# A minibinder for a sigma-70 region 4 domain protein

The target is an RNA polymerase sigma-70 region 4 domain-containing protein from a Chloroflexota bacterium.

Target sequence: MSREDWLRACEQAYPKVYRSLIAMGAAPADAADALQDAWERALKQQTTVSRPDGWLFVVALRRWRTARWRNRLFVTLGDRSLGEVPPPGVDAVTLISELRRLPRRQREVIVARYIVGLSQHETADSLGIAVGTVAATSAQATKKLRERLDATD

Starting binder sequence: MFKDAEEAIVLLIKIYFLPGYTDEEIESMIDKVKVEYDKSDPKDQKLLKKIIKIFKRFLKERREERRRR

Co-folded model of the target and the binder:
Amino acid sequence: MSREDWLRACEQAYPKVYRSLIAMGAAPADAADALQDAWERALKQQTTVSRPDGWLFVVALRRWRTARWRNRLFVTLGDRSLGEVPPPGVDAVTLISELRRLPRRQREVIVARYIVGLSQHETADSLGIAVGTVAATSAQATKKLRERLDATD
Amino acid sequence: MFKDAEEAIVLLIKIYFLPGYTDEEIESMIDKVKVEYDKSDPKDQKLLKKIIKIFKRFLKERREERRRR
Repeated sequence: MSREDWLRACEQAYPKVYRSLIAMGAAPADAADALQDAWERALKQQTTVSRPDGWLFVVALRRWRTARWRNRLFVTLGDRSLGEVPPPGVDAVTLISELRRLPRRQREVIVARYIVGLSQHETADSLGIAVGTVAATSAQATKKLRERLDATD
Repeated sequence: MFKDAEEAIVLLIKIYFLPGYTDEEIESMIDKVKVEYDKSDPKDQKLLKKIIKIFKRFLKERREERRRR
């Protein structure tokens, strides 16, 4: 894949990577910032990888996590309202809430597989884990989502 | 069995986060889940009914948003 084709594929993946960060729990502005940072890295490093959308997702996810870590440090001094998000009584948030309550690795695999649209092999390569782990983690995640949906009214 | 209910959950994830699904495609997904509901044990029927309700609510909200704008 040429560098030009690779960059175009990254640009085309921008909306789904943005929505992937929303699914991971990013606020809209934070997702946009992290994704912009990832895009700027793509332009500067001239790196060519075989999975443009997977690369963009992982880099943006990392940038978002780094920003959250720094924000948590400053906010931790006075913030005891963690988990004070609005109760999940509001309809459209049921699935979103349950996704965001998954353990981080399960959530990453679900998002990579079904929102970014990576294969099991592409997910494994992008997240740096074994393919068998992707399959097992995906199954655990969907089972947990099922159990949580089953438990609701 | 789990595979069909898990497939329905995956479809919900996709329609929530991905643009490009038509109302007709979402209705087709609802019909597929209804077929699975009719074949399922009572405990799985409870879950599949919740999933159908979520799909229908999602579709209704999309239609209202478009008609209001």

Every structure and every effect on binding described here comes from computation rather than experiment.

## Helix 1 and the following loop

The replacements I9Q and I13L, both in binder helix 1, make predicted binding much weaker. Originally, I9 lies against target L145, R146 and L149, and I13 against target L95 and I115. The variant cannot be placed reliably on the target, so its contacts are unknown. Polar glutamine or leucine's different branching could disturb this largely hydrophobic patch. The starting design remains the parent sequence.

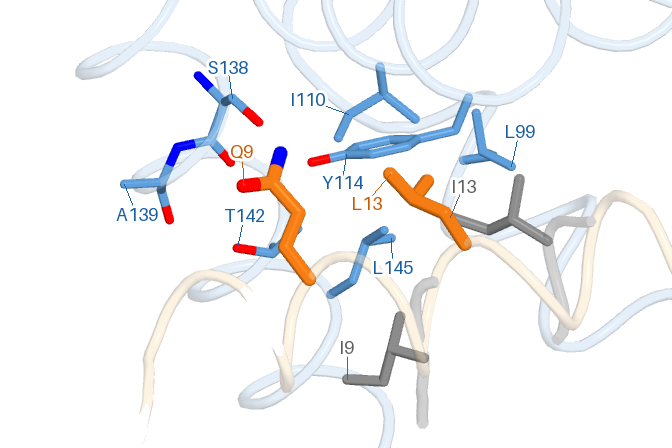
I9Q and I13L, laid onto the earlier pose near target L99, I110, Y114, T142 and L145, with old side chains gray, new ones orange and target residues blue. These views use one predicted model apiece and draw its polar contacts as dashes; a bond that most other predictions lack is treated as absent in the text.

With L18V in the loop after helix 1 and E65W in helix 3, computed binding goes up. Valine keeps leucine's contact with target I115. E65 has no lasting partner, whereas the broad tryptophan ring rests on the target loop from E84 to P87. That added packing is a plausible cause, but the effects are not separated. Both replacements enter the parent sequence.

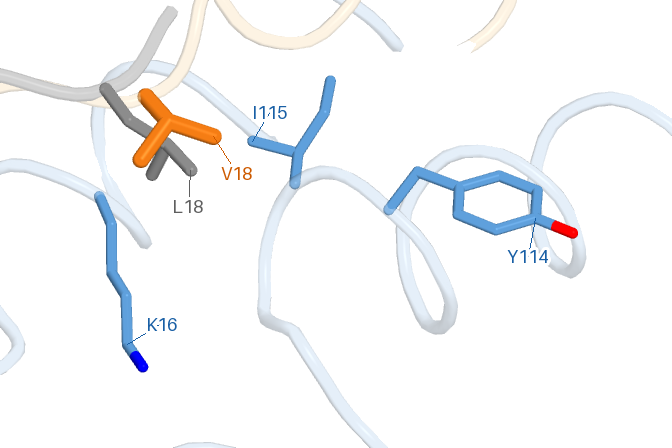
L18V beside target K16, Y114 and I115.

## Helix 3 and helix 1 along the target surface

L47I, in helix 3, leaves the modelled interface about the same. Isoleucine meets target R146, L149 and D150 just as leucine does, suggesting that either shape fits. The parent sequence keeps L47.

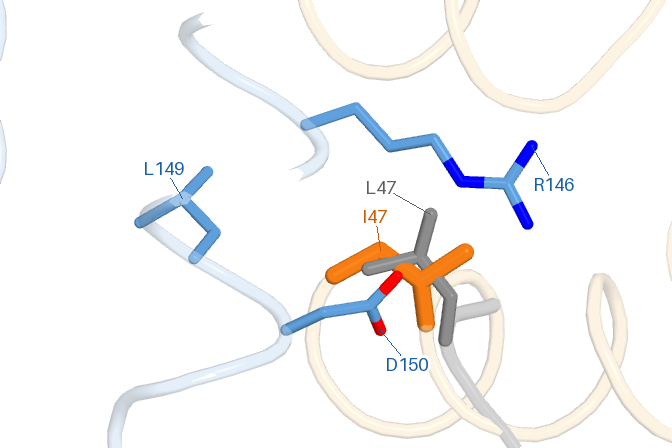
L47I beside target R146, L149 and D150.

Combining F17L in helix 1 with W65R in helix 3 is strongly disfavored by the calculation. Leucine retains phenylalanine's contacts with target A23, L99 and I115 but loses I96, while arginine gives up tryptophan's hold on the E84 to P87 loop. Either loss of packing could matter, and neither replacement is kept.

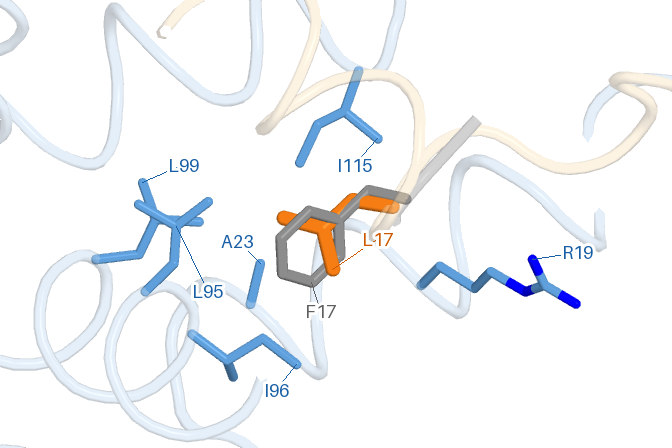
F17L among target R19, A23, L95, I96, L99 and I115.

The modelled interface improves with A5P, early in helix 1. Proline only grazes target R146, against which alanine packed. However, binder E6 gains packing and a salt bridge with that arginine, and binder I9 reaches target L149, although binder L47 loses target D150. Proline is often tolerated at the start of a helix and may help position these neighbors. P5 joins the parent sequence.

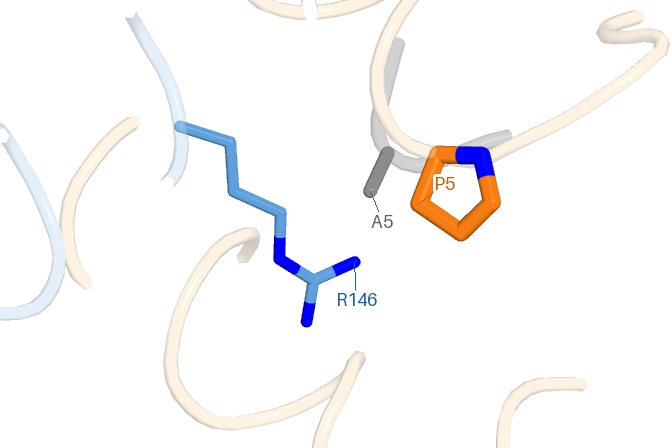
A5P next to target R146.

## Helix 3 and the target's E84 to D91 stretch

I54M and W65R, both in helix 3, leave predicted binding essentially unchanged. Methionine replaces isoleucine against target D91, while arginine merely brushes target P87. Tryptophan's loop contacts therefore seem dispensable here, unless methionine compensates. The parent sequence stays as it is.

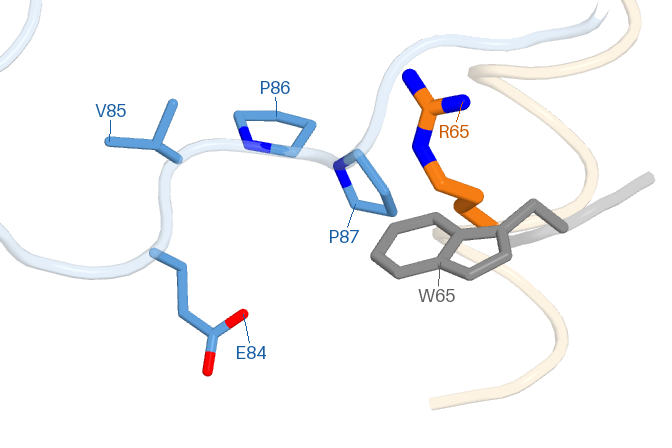
W65R beside target E84, V85, P86 and P87.

The calculation is indifferent to R62K. Neither positively charged side chain makes a persistent target contact from this helix 3 position, which probably explains the tolerance. R62 stays.

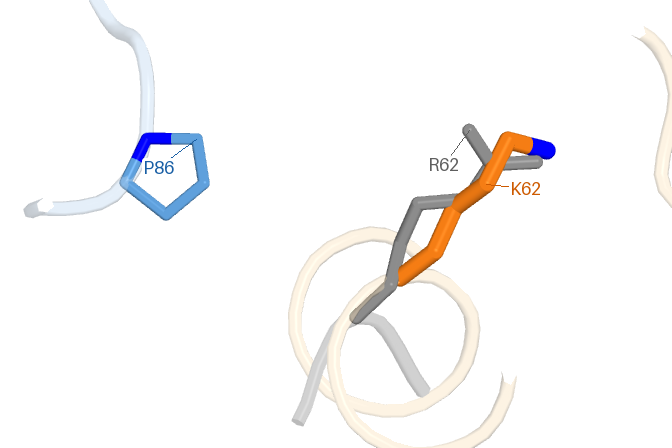
R62K with target P86.

Computed binding holds level with R57Y and E61N in helix 3. Tyrosine trades arginine's salt bridge to target D91 for packing against target G89. Asparagine settles against target P86, whereas glutamate only skimmed G89. The new contacts may offset the lost charge pair, but the variant is not adopted.

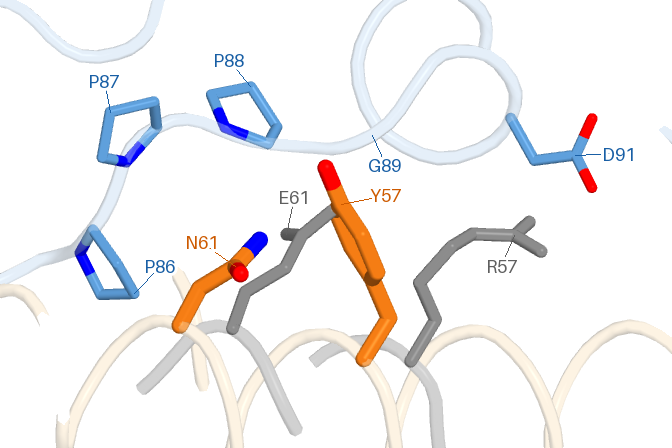
R57Y and E61N along target P86 to G89 and D91.

## The salt bridges and the hydrophobic center

E6Q in helix 1 and R57E in helix 3 together make little difference to the modelled interface. Glutamine still lies against target T142 and R146 but cannot form glutamate's salt bridge. E57 loses the pairing with target D91 and finds no other regular partner. Neither salt bridge appears essential, though the parent sequence retains both.

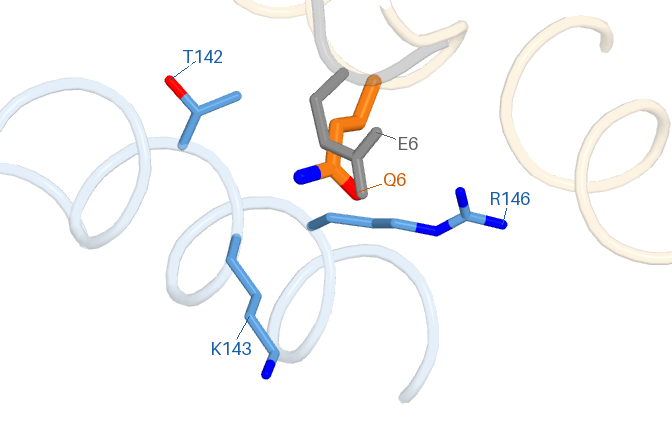
E6Q near target T142, K143 and R146.

Predicted binding is far weaker with I13V in helix 1 and I54D in helix 3. Valine still reaches target L95 and I115, with less bulk than isoleucine. Aspartate loses isoleucine's contact with target D91, possibly through repulsion between like charges. Binder Y16 also loses target A92 and L95, and binder E6 loses target T142. Either replacement could be responsible, and both are dropped.

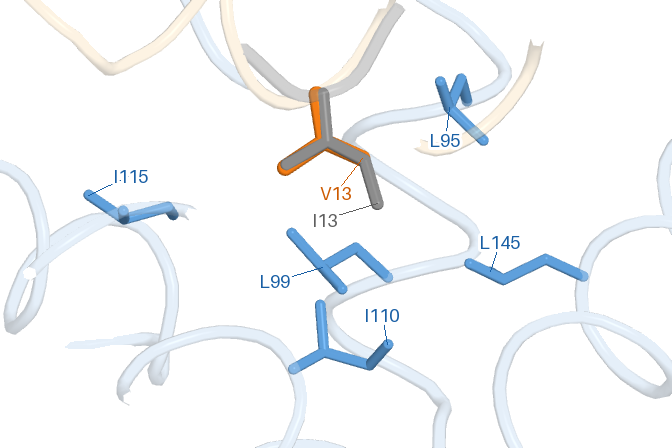
I13V among target L95, L99, I110, I115 and L145.

Y16L and F17L, at the end of helix 1, are strongly favored by the calculation. L16 keeps tyrosine's contacts with target A92 and L95 and adds D91. L17 gives up phenylalanine's contacts with target A23 and L99, keeps L95, I96 and I115, and gains A92 and a backbone hydrogen bond to target R19. Binder I13 now reaches target I110, and binder I9 exchanges target L149 for T142.

Two smaller side chains may let the helix seat more closely. F17L appeared earlier in a disfavored variant containing Y16 and R65, so its value may depend on context. Both leucines enter the parent sequence.

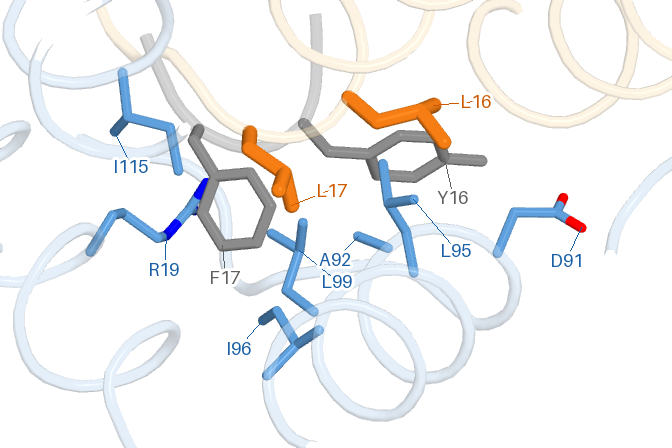
Y16L and F17L among target R19, D91, A92, L95, I96, L99 and I115.

## The target's C-terminal helix and neighboring surfaces

Pairing L47I with I54M in helix 3 barely moves computed binding. I47 adds target D150 to leucine's contacts with R146 and L149, and M54 stays against target D91, while binder I51 loses target L149. These hydrophobic exchanges seem roughly equivalent and are not carried forward.

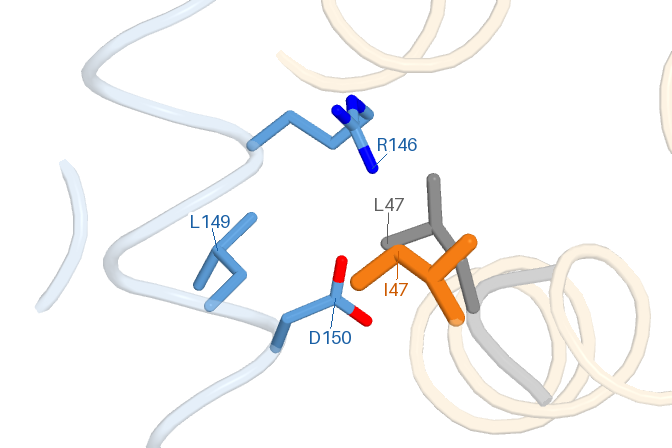
L47I near target R146, L149 and D150.

The modelled interface deteriorates with K14P in helix 1 and L47I in helix 3. Proline, like lysine, hardly contacts target Y114, and I47 keeps target L149 but loses R146. Binder I9 and L16 lose target L145 and A92, respectively, as other contacts shift. Since L47I was neutral before, the likelier cause is proline, which removes a backbone hydrogen-bond donor within the helix. The parent sequence is unchanged.

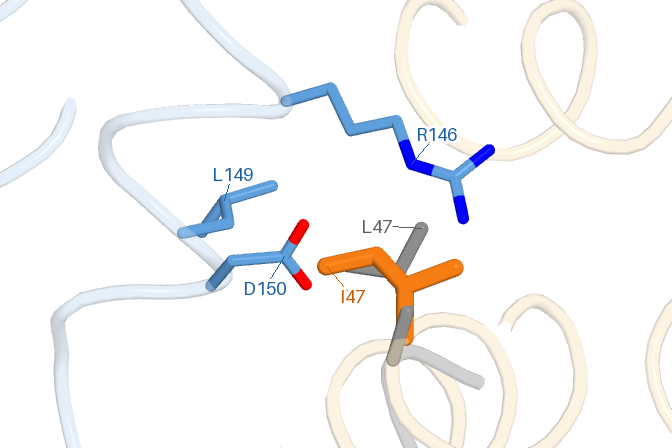
L47I with target R146, L149 and D150.

## The end of helix 1 and peripheral positions

Computed binding goes down sharply with L17F alone. The ring regains target A23 and L99 but loses A92 and the backbone hydrogen bond to R19. Binder I9, I13 and P19 also lose target T142, I110 and V85, respectively. With L16 alongside, leucine is clearly preferred at this helix 1 position, perhaps because the ring's bulk prevents close seating. L17 stays.

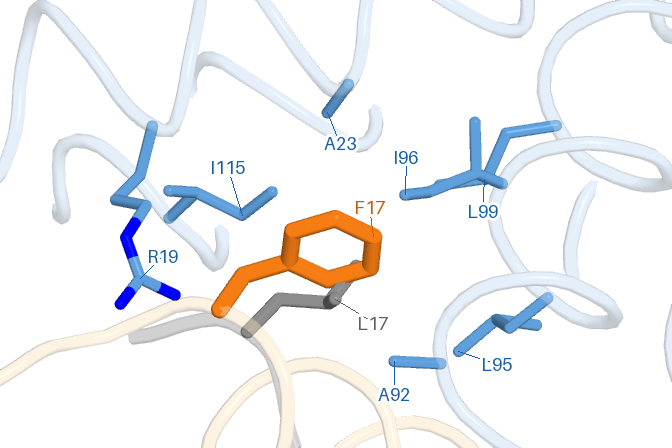
L17F among target R19, A23, A92, L95, I96, L99 and I115.

L11V in helix 1 and R69Q at the binder's C-terminus have no appreciable effect on predicted binding. Neither side chain at position 11 engages the target consistently, and glutamine removes only a marginal contact with target E84. Both sites appear peripheral, and the parent sequence is retained.

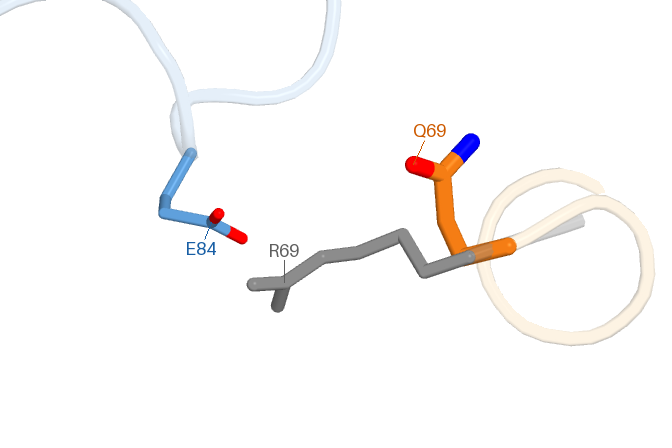
R69Q near target E84.

On its own, I54M is neutral in the calculation. Methionine preserves this helix 3 position's contact with target D91. Binder R69 gains a salt bridge to target E84, while binder I13 and I51 lose target L95 and L149, respectively, with no evident net benefit. I54 stays.

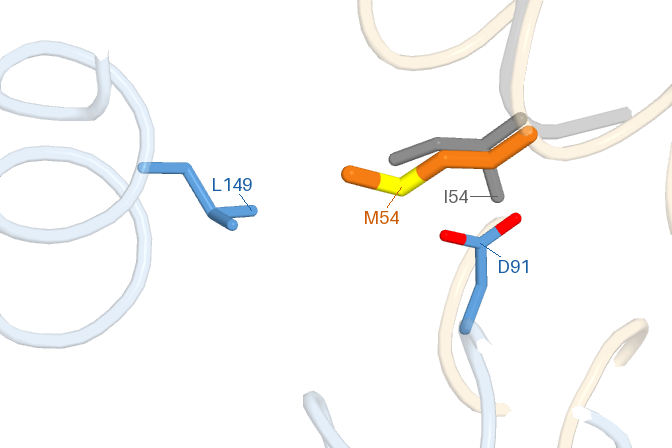
I54M beside target D91 and L149.

## The resulting interface

The best design carries A5P, Y16L, F17L, L18V and E65W. Its interface is modelled with confidence, and its predicted binding is much stronger than that of the starting design.

Final binder sequence: MFKDPEEAIVLLIKILLVPGYTDEEIESMIDKVKVEYDKSDPKDQKLLKKIIKIFKRFLKERREWRRRR

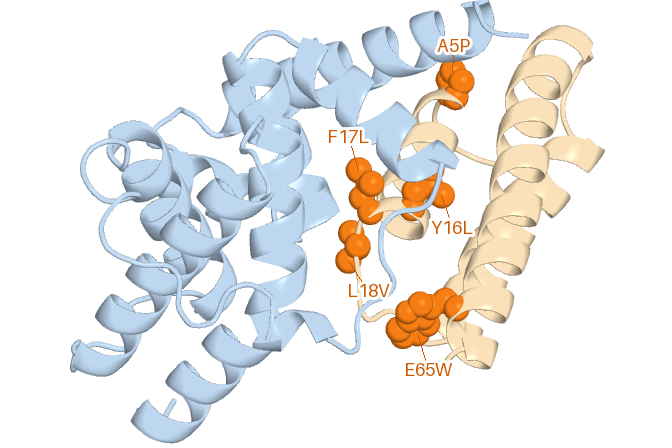
The whole final complex, with the target pale blue, the binder pale orange and side chains that differ from the start as orange spheres.

The predictions favor an aliphatic face on binder helix 1, with I9 against target T142, L145 and R146, and I13, L16 and L17 covering the patch around target A92, L95, I96, I110 and I115. The clearest preference is for leucine over phenylalanine at position 17 when position 16 is leucine. Proline is favored at position 5, near the start of the helix.

On binder helix 3, position 47 accepts leucine or isoleucine against target L149, and position 54 accepts isoleucine or methionine beside target D91. Binder K50 hydrogen-bonds to the backbone at the target's C-terminal end, though its importance is untested. Binder W65 covers the target's E84 to P87 loop but, like the salt bridges from positions 6 and 57, appears replaceable.

Besides F17 next to L16, the calculations argue against I9Q with I13L, I13V with I54D, F17L with W65R while Y16 remains, and probably proline at position 14.